Side-chain changes in a minibinder against a DUF4406 protein

The target was a DUF4406 domain-containing protein from Pseudomonadota, or possibly one domain of it. Its site was a largely hydrophobic helical surface with charged residues alongside.

Target sequence: MIHLYISGPMTGLPDFNRPAFHQAAAELRAAGYQVTNPAEKDTPTEAPWIEHMRADVKAMMDCDGVALLDGWSASRGANIEVHLAHGLGLPVHGVFVWRCGLVHLPTQPIMEG

Starting minibinder, 85 residues: MELNKMSDKEFVKLFLELQRDVVERLLEKFKDEKDKTNVYLKISSFLDRFLKYFLENNKDEKKEDIDEVIENVAKLKEEVKRRLN

Modelled complex:
């Protein structure tokens, strides 16, 4: 089962953009993906932003790909995640692209974690 | 101002911590790889790319903080080299 990490903007949006994260998670799970949704994480809200970001990156590094929410390019955290994902060889695509089965993950022995 | 500047120390700390987190993951990922020189080159190239990302996105940082990040990349590369032997 392909495991996807959802990346997108949170800070500065209503309700930290949780509705968009949860909607994307539901759509991707219905499409047959395993999903890590950072908006579902139990990290205490009082924890420093750095610890949230570190936890998110650790979770992303255990996934097979990254699904991007709209607005990600304006988010400092999402941009860091995208840069890291590219360097780690993780496929990065919009949620729609993943949901519609437009991504083919053949056997990728060298680039997989 | 908040959107463009996390405090200098917070961002430097994040960058240093993420570098270490990724290095640990990559060393685990390649632990059974026999070509240790190739593993070193892959990790070193990643660190150089991540450093370039930091520099390009933090041009307003103080020189001393930039120098700290550059120095940490060099230290991480040496640590990786030792751990692959």
């Amino acid at each position: 089962m392909i495991h996807l990490y959802i990346s997108g903007p949170m800070t500065g949006l209503p309700d930290f953009n949780r509705p968009a994260f949860h909607q994307a998670a539901a759509e991707l799970r219905a499409a047959g993906y395993q999903v890590t949704n950072p908006a579902e994480k139990d990290t205490p809200t009082e924890a420093p932003w750095i610890e949230h970001m570190r936890a998110d990156v650790k979770a992303m590094m255990d996934c097979d790909g990254v699904a991007l929410l709209d607005g990600w390019s304006a988010s400092r955290g999402a941009n860091i995640e995208v840069h890291l994902a590219h360097g780690l060889g993780l496929p990065v695509h919009g949620v729609f692209v993943w949901r519609c089965g437009l991504v083919h993950l053949p056997t990728q022995p060298i680039m997989e974690g | 101002m908040e959107l463009n500047k996390m405090s200098d120390k917070e961002f430097v700390k994040l960058f240093l911590e993420l570098q270490r987190d990724v290095v640990e993951r990559l060393l685990e990922k390649f632990k059974d790889e026999k070509d240790k020189t190739n593993v070193y080159l892959k990790i070193s190239s990643f660190l150089d790319r991540f450093l370039k990302y930091f520099l390009e996105n933090n041009k307003d940082e103080k020189k001393e903080d930039i120098d700290e990040v550059i120095e940490n990349v060099a230290k991480l590369k040496e640590e990786v080299k030792r751990r692959l032997n």

The binder's first helix lay along target residues W49 to D62 and also reached R76 and L88, while its second helix covered target residues from I80 to L88. All structures and outcomes here were predicted by computer, and none was measured. Each step was compared with the baseline, the best design up to that point, and every change was made in the binder.

1. With F11I and Y53H, predicted binding was much weaker. In the first helix, I11 still touched target R76. In the second, H53 hydrogen-bonded to target H83 but lost the tyrosine's contact with I80. The binder shifted and gave up contacts with target I50, M53 and R54, which may have outweighed the new bond.

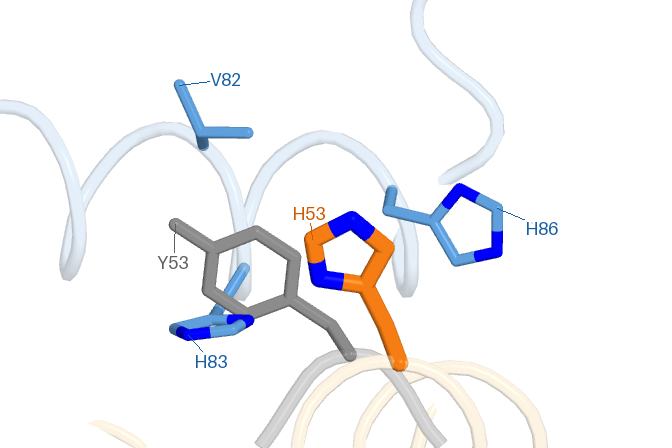
Y53H near target V82, H83 and H86, with the old binder laid onto the new pose, the old side chain gray, the new one orange and target residues blue. Only one of the repeated predictions is pictured each time, with dashes for its possible hydrogen bonds; the discussion ignores those that don't recur across predictions.

2. F11L alone weakened predicted binding. The phenylalanine had rested against target R76, whereas leucine made no lasting contact. An aromatic ring offers arginine a broad, flat face, which leucine probably could not replace.

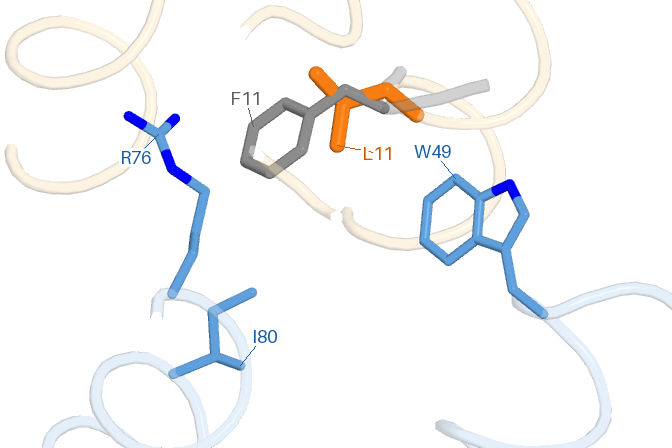
F11L with target W49, R76 and I80.

3. R49K and Y53E, both in the second helix, gave weaker predicted binding. K49 settled against target H83, which the arginine had only grazed, but E53 lost target I80 and scarcely reached H83. A charged glutamate may have suited this partly nonpolar patch poorly.

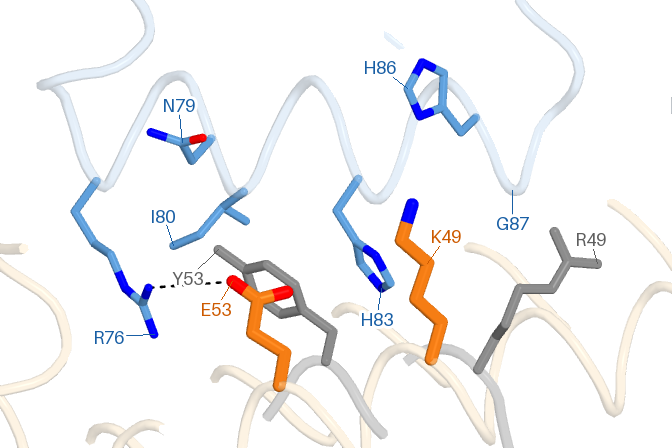
Y53E and R49K with target R76, N79, I80, H83, H86 and G87.

4. Pairing F11L with Y53F left predicted binding weaker. F53 kept the tyrosine's contacts with target I80 and H83, while L11 only brushed target R76. The result resembled step 2, so the leucine could have accounted for it.

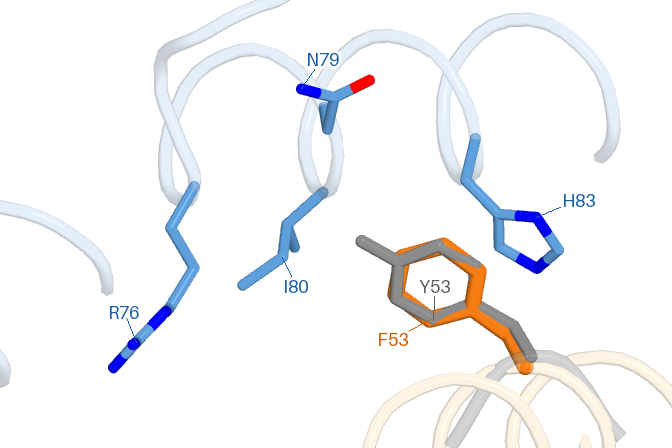
Y53F beside target R76, N79, I80 and H83.

5. Y53S made predicted binding much weaker. Serine touched target H83 but not I80, and the binder's first helix lost contacts with target I50 and R54. The large ring had probably helped to seat both helices.

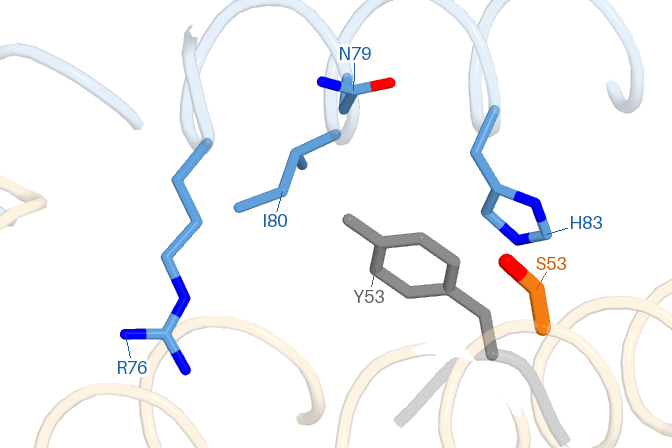
Y53S beside target R76, N79, I80 and H83.

6. After V22F and Y53W, predicted binding was much weaker. Binder V22 had met target M61, and Y53 had met target I80 and H83, but the variant could not be placed reliably. Crowding by the larger rings was possible, though no dependable contacts were available to show it.

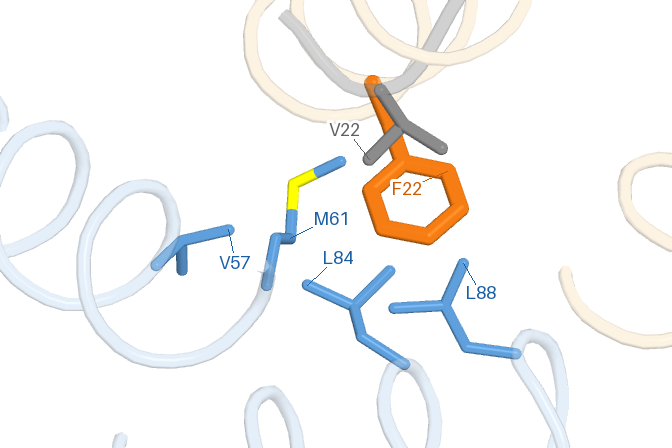
V22F with target V57, M61, L84 and L88.

7. R25T and N38K made predicted binding much stronger, and both entered the baseline. In the first helix, T25 kept contact with target M61 but gave up the arginine's salt bridge to D62. In the second, K38 grazed target G113, where asparagine had made no stable contact. The binder shifted, losing contacts with target I50, M53 and R54. In exchange, its M6 backbone hydrogen-bonded to target R76, its D8 formed a salt bridge with that arginine, and its F15 met target I80. The new seating probably explained the gain, though neither change was tested alone.

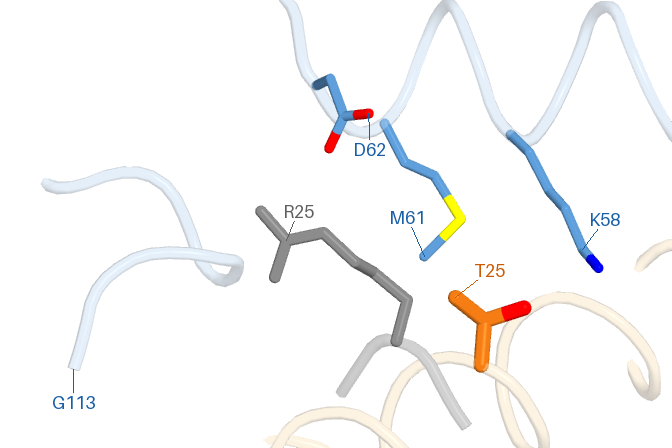
R25T with target K58, M61, D62 and G113.

8. K38H with Y53F produced much weaker predicted binding. Binder Y53 had by now lain against target V82, H83 and H86, and F53 kept only H83. H38 lost the light touch on target G113, and binder K42 lost its hydrogen bond to the target's E112 backbone. Either change could have been responsible.

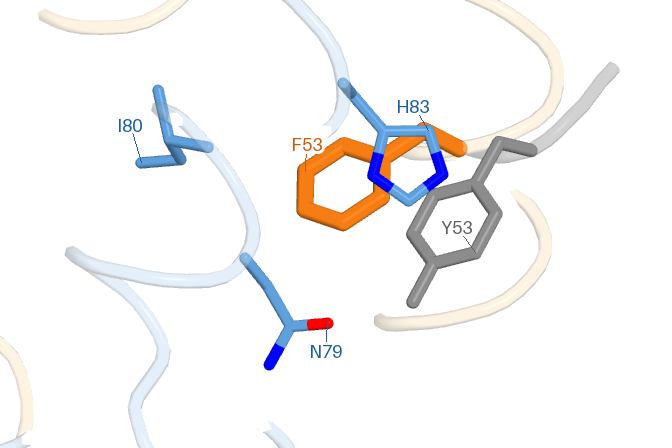
Y53F near target N79, I80 and H83, with the old binder laid onto the new pose.

9. F15Y, in the first helix, weakened predicted binding. Tyrosine retained the contacts with target I80 and H83 and added a hydrogen bond to H83, so the contacts did not explain the loss. Taking a hydroxyl out of water can cost more than its new bond repays.

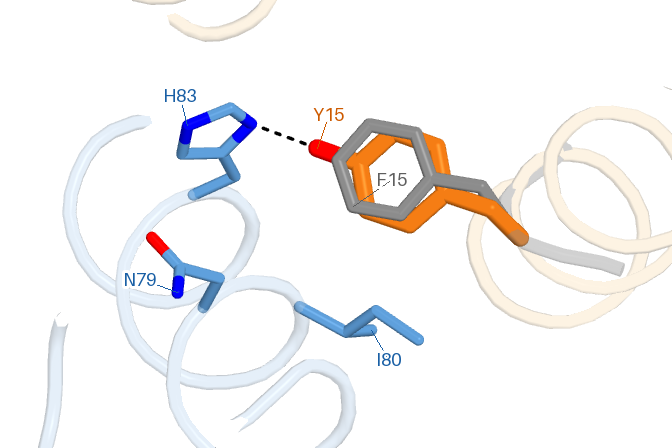
F15Y beside target N79, I80 and H83.

10. With F46L in the second helix, predicted binding became much weaker. Leucine still touched target L84, G87 and L88, but the binder moved. It gained contacts with target L88, I110 and M111 while losing those made with R76 and I80 in step 7, suggesting that the damage came from the altered pose.

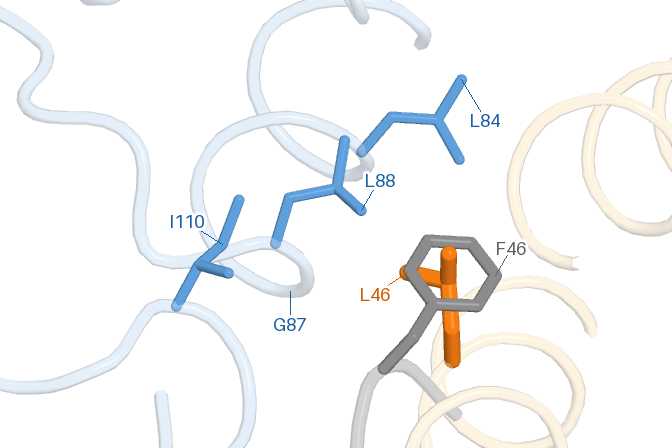
F46L with target L84, G87, L88 and I110.

11. F30H left predicted binding about the same and was not kept. The first-helix phenylalanine had touched target M111 and G113, while histidine barely reached M111. Binder K29 also lost target M111, though binder K42 gained packing against E112. This edge of the interface appeared tolerant.

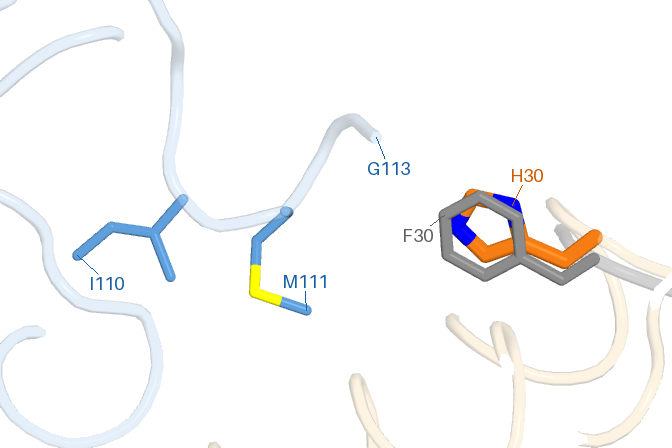
F30H near target I110, M111 and G113.

12. E61F strengthened predicted binding and was carried forward. Neither side chain at this loop position made steady contact with the target. Binder L26 gained a contact with target I110, but any link was indirect, and the cause remained unclear.

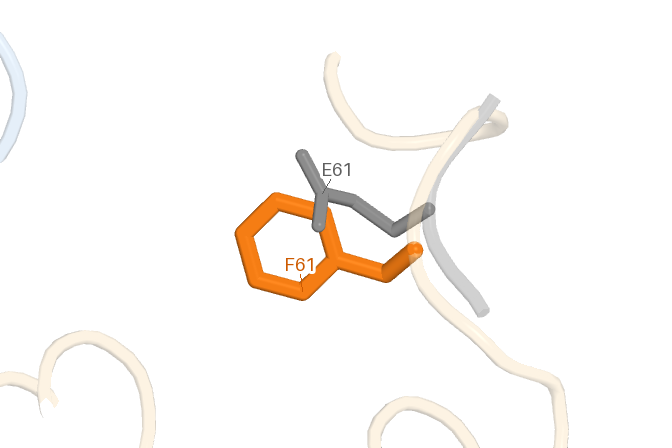
E61F, with no target residue close enough to be drawn.

13. Combining F15Y with L26D made predicted binding much weaker. Y15 stayed against target I80 and H83. In the same helix, L26 had touched target M61 and I110, whereas aspartate only skimmed M61. A charge facing these hydrophobic residues probably added to the penalty seen for F15Y alone.

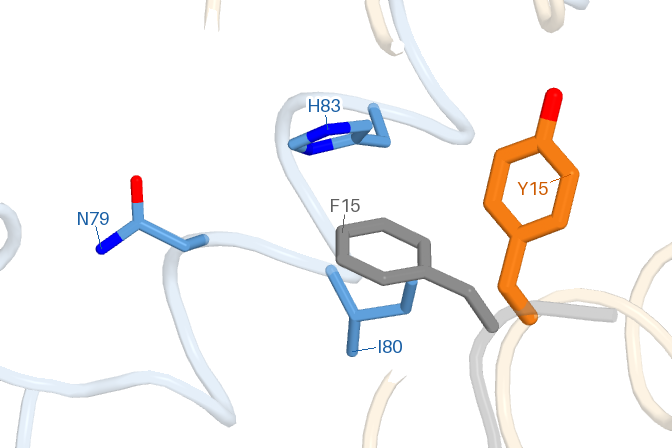
F15Y with target N79, I80 and H83.

14. With L14I, predicted binding was essentially unchanged, and the baseline stood. Isoleucine kept target W49 but lost I50 and I80, suggesting that this first-helix position could spare those contacts.

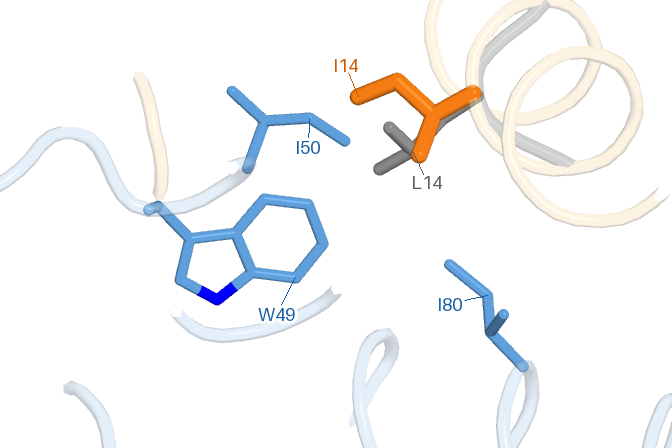
L14I beside target W49, I50 and I80.

15. L3P and F15L gave stronger predicted binding, and both joined the baseline. In the binder's opening loop, P3 kept target W49 and traded R76 for T11. L15 held the phenylalanine's contacts with target I80 and H83. Binder M6 gained target W49, and binder F11 gained target N79 and H83. This end may have fitted more snugly, but the two contributions could not be separated.

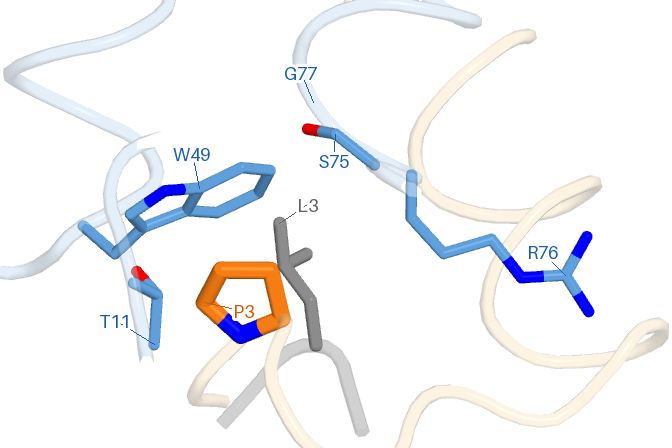
L3P with target T11, W49, S75, R76 and G77.

16. K42M and F46G left predicted binding about level and were not retained. M42 replaced hydrogen bonds to the target's I110 and E112 backbone with packing on I110 and M111. G46 lost target L84 and L88 and hardly touched G87. New contacts, including binder Q19 with target L84 and binder R49 with the target's H86 backbone, may have offset the missing ring.

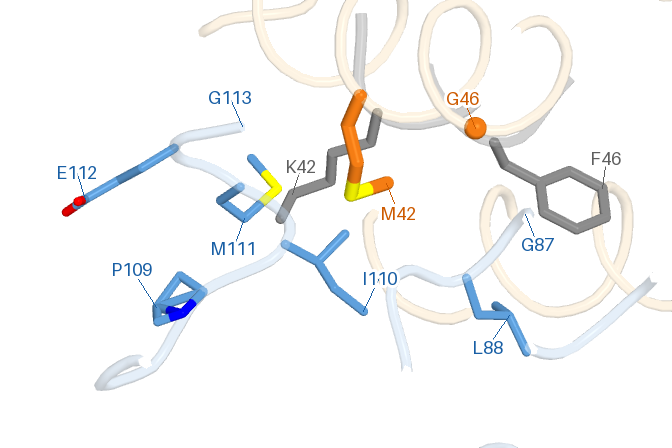
K42M and F46G with target G87, L88 and P109 through G113.

17. P3F made no appreciable difference to predicted binding, so proline stayed. Phenylalanine lay against target R76 instead of T11 and W49, suggesting that the loop had more than one workable arrangement.

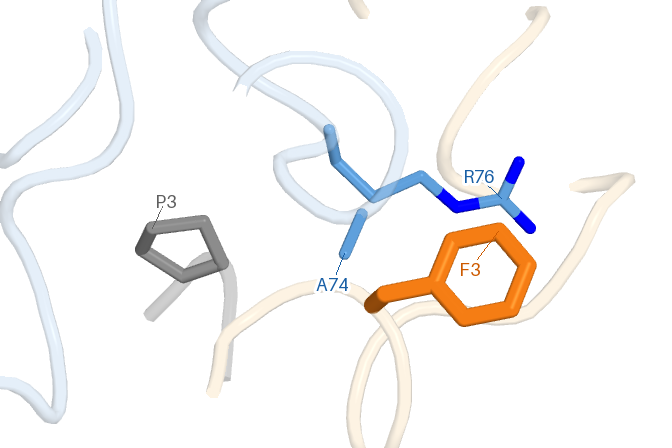
P3F near target A74 and R76, with the old binder laid onto the new pose.

The best design came from step 15 and carried L3P, F15L, R25T, N38K and E61F. Its interface was modelled with confidence, and its predicted binding was much stronger than the starting design's.

Final sequence: MEPNKMSDKEFVKLLLELQRDVVETLLEKFKDEKDKTKVYLKISSFLDRFLKYFLENNKDFKKEDIDEVIENVAKLKEEVKRRLN

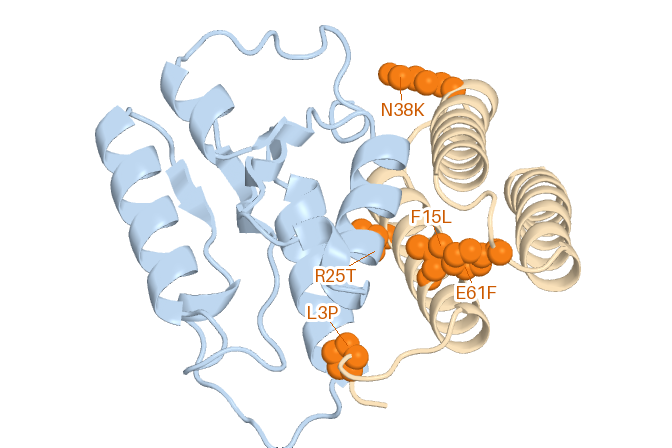
The final complex, with the target pale blue, the binder pale orange and side chains that differ from the start as orange spheres.

The predictions favored a binder seated against target R76, I80 and H83. On the binder, this meant phenylalanine at 11, tyrosine at 53 and a nonpolar residue such as leucine at 15, with D8 and the M6 backbone holding target R76. Hydrophobic binder residues V22, L26 and F46 covered target M61, L84, L88 and I110. Binder T25 and K38 were favored as a pair, and K38 and K42 hydrogen-bonded to the backbone of the target's tail. Binder positions 3, 14 and 30 tolerated some variation, and phenylalanine at 61 helped without steady contact.

The predictions argued against leucine at binder position 11, tyrosine at 15 and serine at 53, and against combinations that put acidic residues at 26 or 53 or larger rings at 22 and 53. Leucine at 46 was also disfavored, although glycine there was tolerated alongside M42. Overall, they favored preserving the binder's seating and nonpolar fit over adding any single hydrogen bond.